User: A lysine on one helix of the target, UPF0201 protein MCMEM_0342 from Methanosarcinaceae, lies against both oily and acidic side chains of a 71-residue minibinder.

The target is: MIEVKVTTIINPTEDEKKVEDAVLKMFPLIELETVTTDEGKFIEGTGDIESLRDIHDLIRKEEIIDTARTRLVAGSYKHPTRTHFLINKQVATKGRLNFAPAIEEPLGSINVDIEADNAEAMEILIEWLTPPTEDGVALFEADIPEL

The starting binder is: GIEELIEEFENEFNEKASPGMDEEYREEFLEEQRKTMKELGSDGRYSFEFLRELFFEDAEEYLAQYEEENQ

The two are predicted to dock like this:
Amino acid sequence: MIEVKVTTIINPTEDEKKVEDAVLKMFPLIELETVTTDEGKFIEGTGDIESLRDIHDLIRKEEIIDTARTRLVAGSYKHPTRTHFLINKQVATKGRLNFAPAIEEPLGSINVDIEADNAEAMEILIEWLTPPTEDGVALFEADIPEL
Amino acid sequence: GIEELIEEFENEFNEKASPGMDEEYREEFLEEQRKTMKELGSDGRYSFEFLRELFFEDAEEYLAQYEEENQ
Repeated sequence: MIEVKVTTIINPTEDEKKVEDAVLKMFPLIELETVTTDEGKFIEGTGDIESLRDIHDLIRKEEIIDTARTRLVAGSYKHPTRTHFLINKQVATKGRLNFAPAIEEPLGSINVDIEADNAEAMEILIEWLTPPTEDGVALFEADIPEL
Repeated sequence: GIEELIEEFENEFNEKASPGMDEEYREEFLEEQRKTMKELGSDGRYSFEFLRELFFEDAEEYLAQYEEENQ
């Protein structure tokens, strides 16, 4: 089982529909909810491995498989059953994928948290998303795993 | 290059920002946008036209929302 959780803040100076659209451009099938808290207004989404199909395709279209692998592995350092990465929200509004650094962005990032049942499932997920490459191109492609 | 685009962006933003806008908020926004513009500029995947569209549109929205909330 793979659980994908997506969150991003909606700053008072941002168009809520534009932020929602940015998330849907990255995760078209994810179920979204707007949540208001004492700390601010947020978009939250939850999905399974199927919600990662567009990310899978985008990292290939952008030719950033190696970058994506580095981010997924780094995000799994503390807990081999989990990973976390950030997507640049500004770039996402244009339908392009950019892995944001851990530093501040003016309007916040799209946070992506992925949890797997065990470390083997996480390894299988990472290999599906980010297989070995040659000159930025995947050496092989697997079908989406049943996790 | 990117330094010239950043300067153009900041000049236009400051020209359009209302005189009553909080200086600290304005400077914080500009610094964060400057950092992001440098990062995306060094990435090599984005044309200056794309970056111009991206940041100038966000700035216009930022200023419009700020004015609406502080009226």

How should I read the candidates?

Model: Each is compared with the working design, the best binder so far. All structures and binding effects are predictions, as none of these binders has been made or tested.

User: What happens with Glu32 to Tyr and Tyr46 to Gln?

Model: Predicted affinity falls. Glu32, on helix 2, touches target Pro106; Tyr46, in the following loop, rests on target Arg96 and hydrogen-bonds to Asn98. The candidate has no reliable pose, so its contacts are unknown.

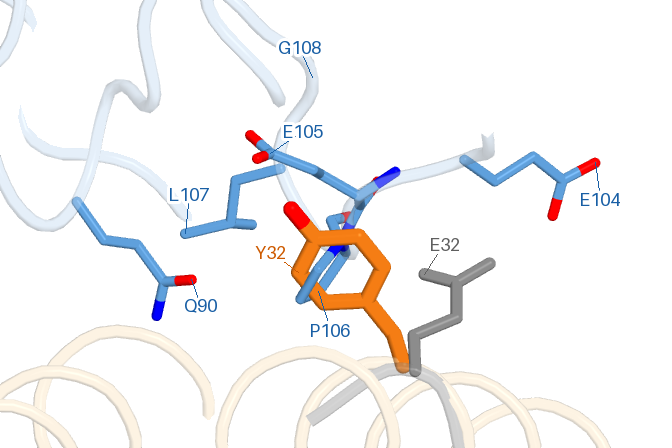
Glu32 to Tyr near target Glu104 and Pro106, overlaid on the earlier pose, with the old side chain gray, the new orange and target residues blue. Here and below, any dashes link polar atoms that lie close in one sampled model; some don't hold up in repeat predictions, and the text doesn't count them.

User: And Gln33 to Tyr with Glu61 to Gln?

Model: Predicted affinity is lower, and the placement is uncertain. Gln33 hydrogen-bonds to target Gln90, while Glu61, on helix 3, forms a salt bridge with target Lys18. Neutral glutamine cannot keep that charge pairing, which may contribute.

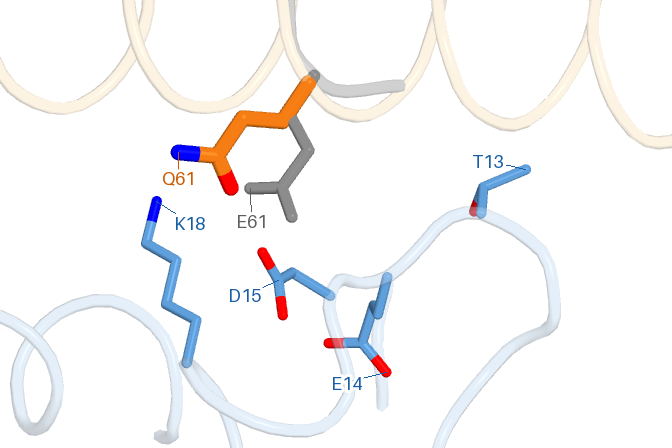
Glu61 to Gln near target Asp15 and Lys18, overlaid on the earlier pose.

User: How about Arg45 to Gln and Glu61 to Tyr?

Model: Predicted affinity falls, with no dependable pose. Loop residue Arg45 pairs with target Glu62, lies against Ile64 and hydrogen-bonds to the Leu97 backbone. Removing charges at both positions probably weakens electrostatic attraction.

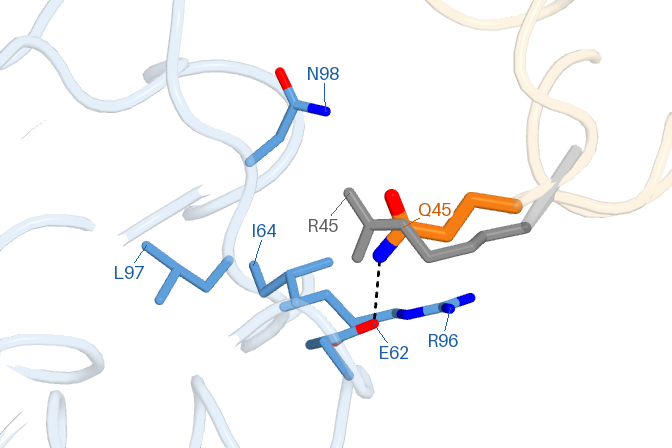
Arg45 to Gln near target Glu62, Ile64 and Leu97.

User: What do Glu32 to Leu and Glu57 to Asp do?

Model: Predicted affinity is about unchanged. Leucine removes an acid beside target Glu104 but finds no lasting contact. Asp57, on helix 3, keeps the salt bridge to target Lys94 despite being shorter. The starting binder remains the working design.

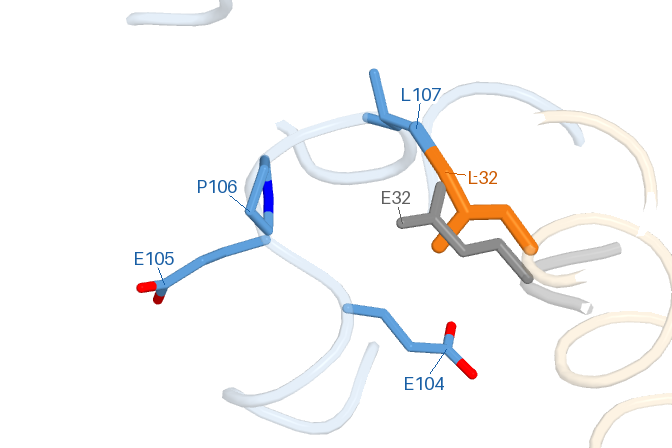
Glu32 to Leu near target Glu104 and Pro106.

User: Gln33 to Asn with Leu40 to Gln?

Model: This lowers predicted affinity and leaves the pose unresolved. Asparagine may be too short to reach target Gln90, and polar glutamine may suit target Val91 less than Leu40 on helix 2 does.

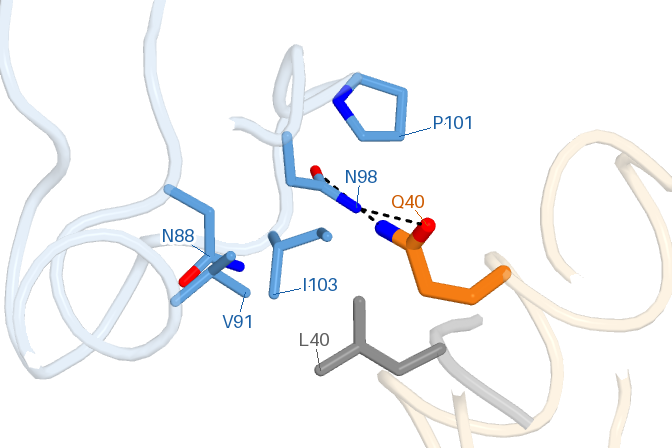
Leu40 to Gln near target Val91 and Asn98.

User: Suppose Leu40 goes to Trp and Gln65 to Val?

Model: Predicted affinity is lower, without a trustworthy placement. Tryptophan could crowd target Val91, but Gln65, which meets target Thr13 from helix 3, changes too, so the cause is open.

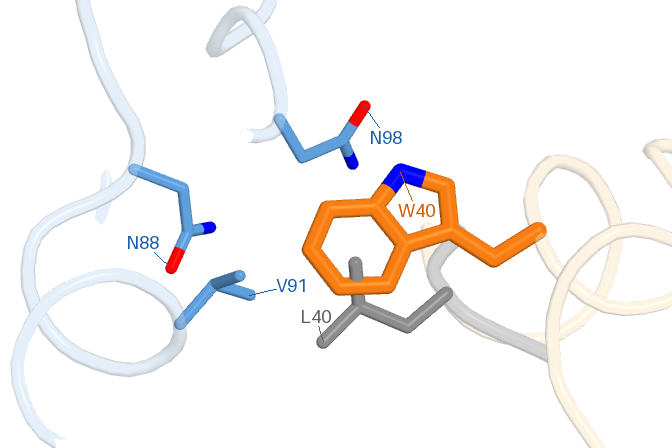
Leu40 to Trp near target Asn88, Val91 and Asn98.

User: What about Arg45 to Ser and Gln65 to Lys?

Model: Predicted affinity falls. Serine lacks arginine's charge and reach toward target Glu62. With the pose in doubt, lysine's effect near target Thr13 is unknown.

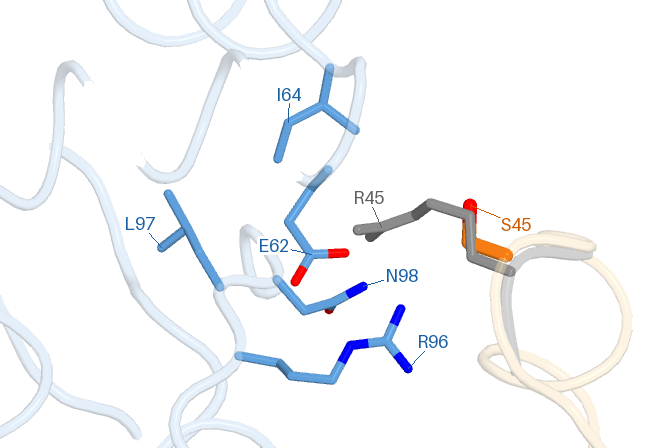
Arg45 to Ser near target Glu62, Ile64 and Arg96.

User: And Tyr46 to Leu with Phe55 to His?

Model: The pair gives lower predicted affinity and no convincing pose. Leucine cannot reproduce tyrosine's hydrogen bond to target Asn98. Phe55, on helix 3, only grazes target Gln90, so histidine might instead disturb the binder's own packing.

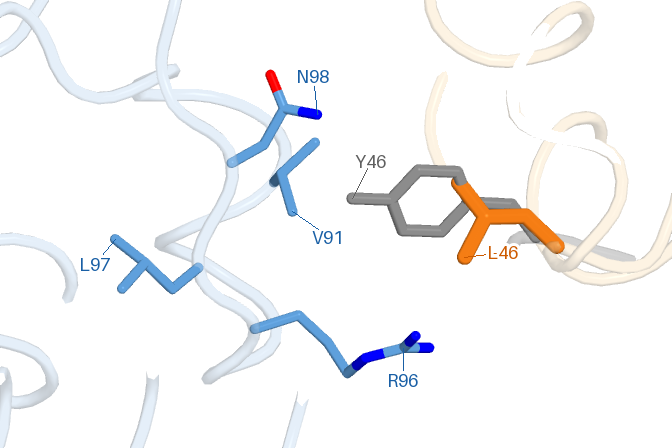
Tyr46 to Leu near target Arg96 and Asn98, overlaid on the earlier pose.

User: How do Arg45 to Asn, Tyr46 to Met and Gln65 to Asn fare?

Model: Predicted affinity holds roughly level, and the working design stays. Asn45 loses the salt bridge, but its backbone hydrogen-bonds to target Arg96. Flexible Met46 lies across target Val91, Arg96 and Asn98, and Asn65 hydrogen-bonds to the target's Thr13 backbone. These contacts may offset the losses, so the original loop residues appear replaceable in combination.

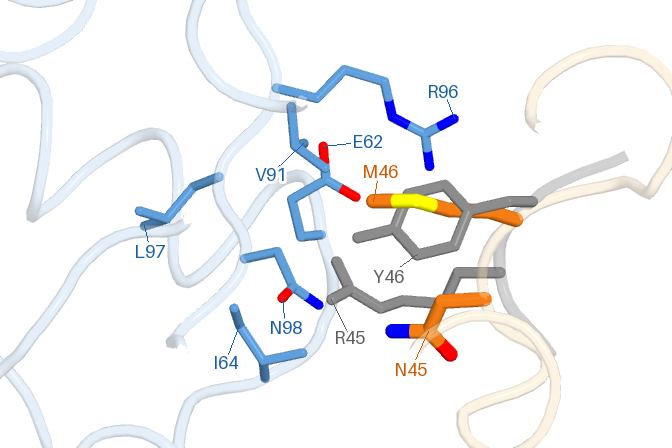
Arg45 to Asn and Tyr46 to Met near target Val91, Arg96 and Asn98.

User: What of Glu32 to Arg and Asp58 to Ala?

Model: Predicted affinity rises. Arg32 turns repulsion from target Glu104 into a salt bridge while still touching Pro106. Ala58, on helix 3, stays against target Gln90 but gives up aspartate's hydrogen bond to it and salt bridge to Lys18. Binder Phe29, Lys35 and Leu40 gain contacts, while Tyr62 leaves target Thr13. The charge reversal is a plausible cause, though it is not isolated. Both substitutions enter the working design.

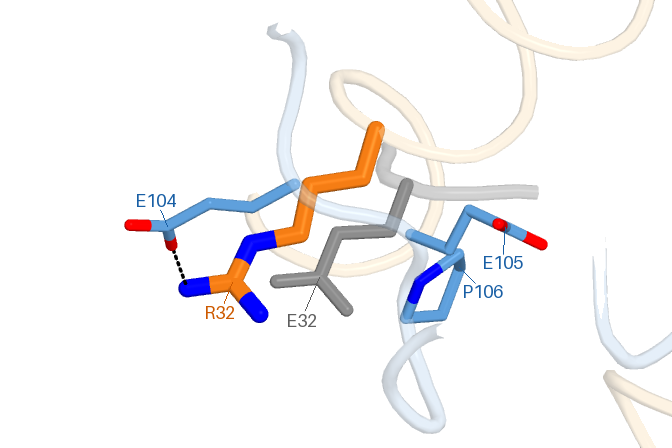
Glu32 to Arg near target Glu104, Glu105 and Pro106.

User: Leu54 to Lys with Ala58 to Thr?

Model: Predicted affinity falls sharply, and no pose is credible. Leu54, on helix 3, nestles against target Gln90, Val91 and Lys94. Lysine would bring a like charge to Lys94, and threonine adds bulk beside Gln90.

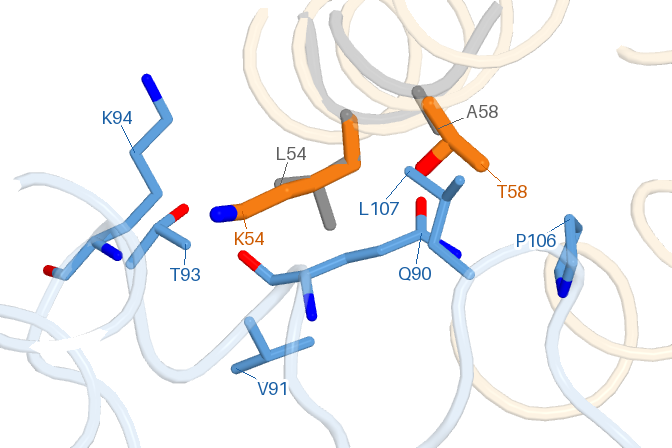
Leu54 to Lys and Ala58 to Thr near target Gln90, Val91 and Lys94, overlaid on the earlier pose.

User: What comes of Glu39 to Asn and Gln65 to Gly?

Model: Predicted affinity is higher, and both are carried forward. Asn39, on helix 2, only brushes target Pro101, where glutamate packed, and Gly65 nearly loses touch with target Thr13. Those lighter contacts do not explain the gain. Elsewhere, binder Phe29, Glu61 and Tyr62 settle against target Leu107, Lys18 and Thr13 respectively, although some other packing is lost.

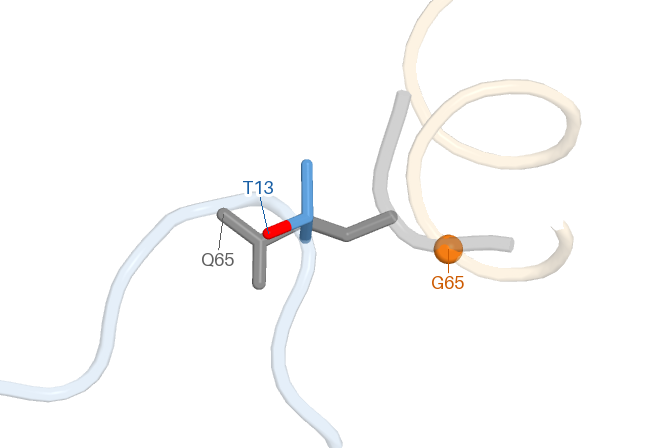
Gln65 to Gly near target Thr13, with the old binder overlaid on the new pose.

User: And Arg45 to Tyr with Gly65 to Asn?

Model: Predicted affinity is much lower. Tyr45 hydrogen-bonds to target Glu62 but loses the salt bridge and the contacts with Ile64 and Leu97. Asn65 gains a hydrogen bond to the target's Thr13 backbone, apparently too little to compensate.

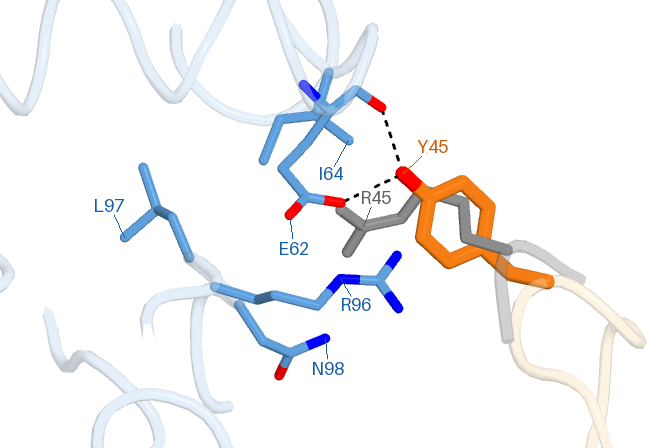
Arg45 to Tyr near target Glu62, Ile64 and Leu97.

User: What if Arg45 to Tyr comes with Gly65 to Glu?

Model: Predicted affinity falls, though less steeply. Tyr45 makes the same exchange, Glu65 rests on target Thr13, and binder Phe29 and Tyr62 leave target Leu107. The shared tyrosine is the likely liability, while position 65 seems to affect the size of the loss.

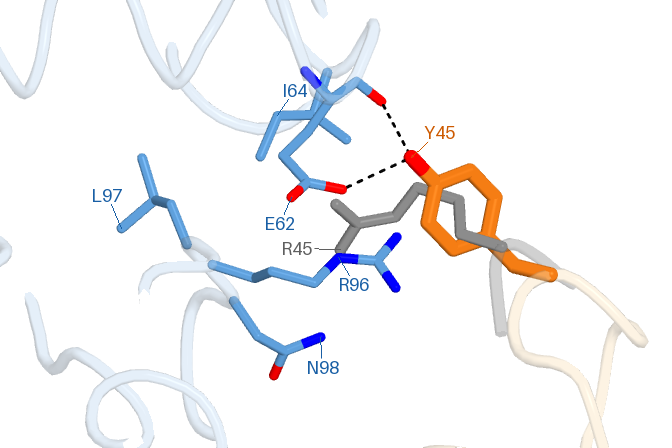
Arg45 to Tyr near target Glu62, Arg96 and Leu97.

User: How about Glu53 to Ala and Leu54 to Phe?

Model: There is a large fall in predicted affinity, with no secure pose. Alanine removes Glu53's salt bridge from helix 3 to target Lys94, and a rigid ring may not fit leucine's space beside target Val91.

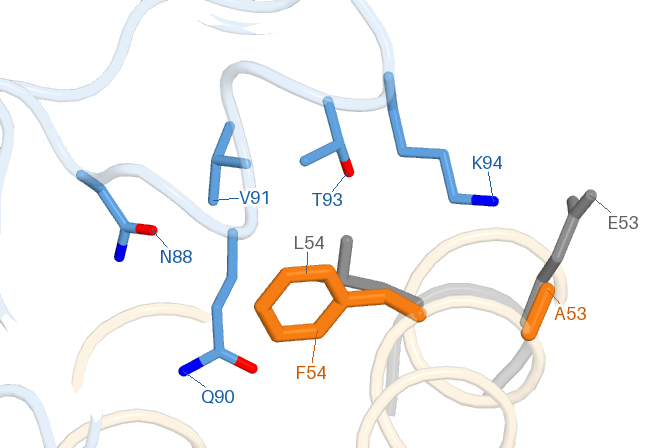
Glu53 to Ala and Leu54 to Phe near target Gln90, Val91 and Lys94.

User: Arg32 to Phe with Leu54 to Gln?

Model: Predicted affinity is far lower, and the placement is doubtful. By now Arg32 only packs against target Pro106, without its salt bridge. Glutamine puts a polar group where leucine covers target Val91. Charged, aromatic and polar replacements all accompany steep losses, suggesting leucine fits particularly well, though it never changes alone.

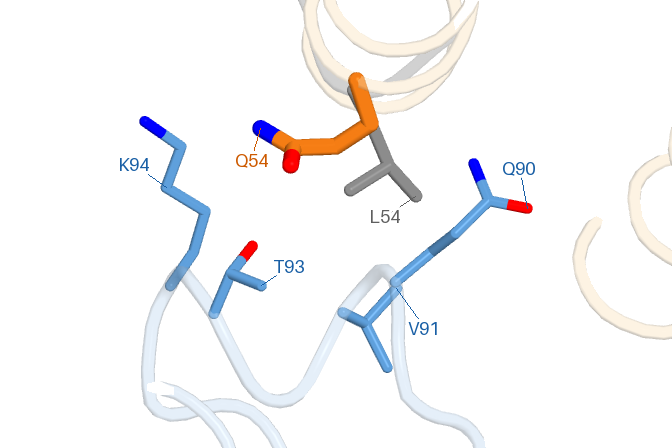
Leu54 to Gln near target Gln90, Val91 and Lys94.

User: What about Thr36 to Ile, Glu57 to Asp and Glu69 to Leu?

Model: Predicted affinity rises, and all three are kept. Ile36, on helix 2, skims target Asn88, Gln90 and Glu104, much as threonine did. Asp57 preserves the bridge to target Lys94. Leu69, on helix 3, takes over the contact with target Pro12, whose nonpolar ring may prefer it to an acid. Binder Phe29 and Gln33 lose some packing, so contacts only partly explain the gain.

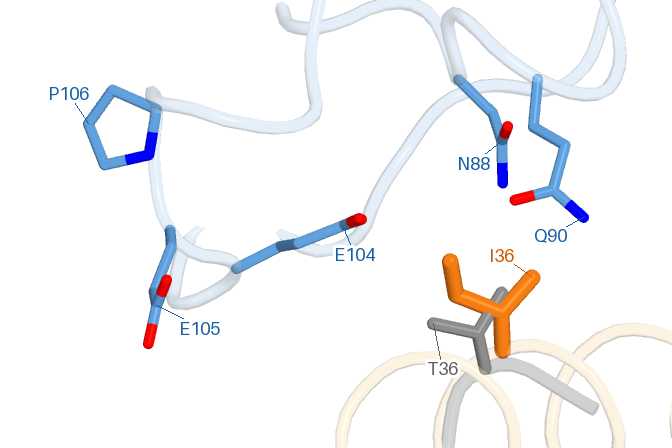
Thr36 to Ile near target Asn88, Gln90 and Glu104.

User: Which design is best overall?

Model: That last candidate, with a confidently modelled interface and far higher predicted affinity than the start. It carries Arg32, Ile36, Asn39, Asp57, Ala58, Gly65 and Leu69.

Its sequence is: GIEELIEEFENEFNEKASPGMDEEYREEFLERQRKIMKNLGSDGRYSFEFLRELFFDAAEEYLAGYEELNQ

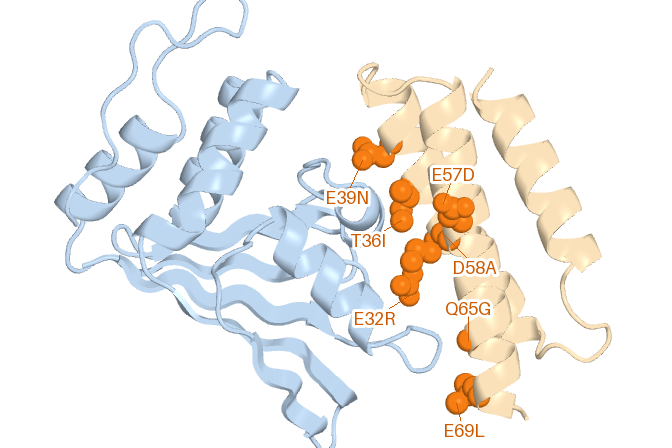
The final complex, with the target pale blue, the binder pale orange and side chains that differ from the start as orange spheres.

User: So what does this target want from a binder?

Model: The predictions favor nonpolar cover for target Val91 and Lys94, from binder Leu40, Phe50 and Leu54, with acids at 53 and 57 pairing with Lys94's charge. Binder Gln33 hydrogen-bonds to target Gln90, and Glu61 pairs with target Lys18. In the binder's loop, Arg45 reaches target Glu62 and Tyr46 meets target Arg96 and Asn98, though asparagine and methionine serve comparably in one combination. At the edge, the favored design has a small residue at 65 and leucine against target Pro12.

The predictions argue against replacing Leu54, putting polar or bulky residues at 40, using tyrosine at 45, or removing the acids facing the target's lysines at 53 and 61. Avoiding an acid at 32, near target Glu104, may also help. Because substitutions always come in groups, each single-position preference remains an inference.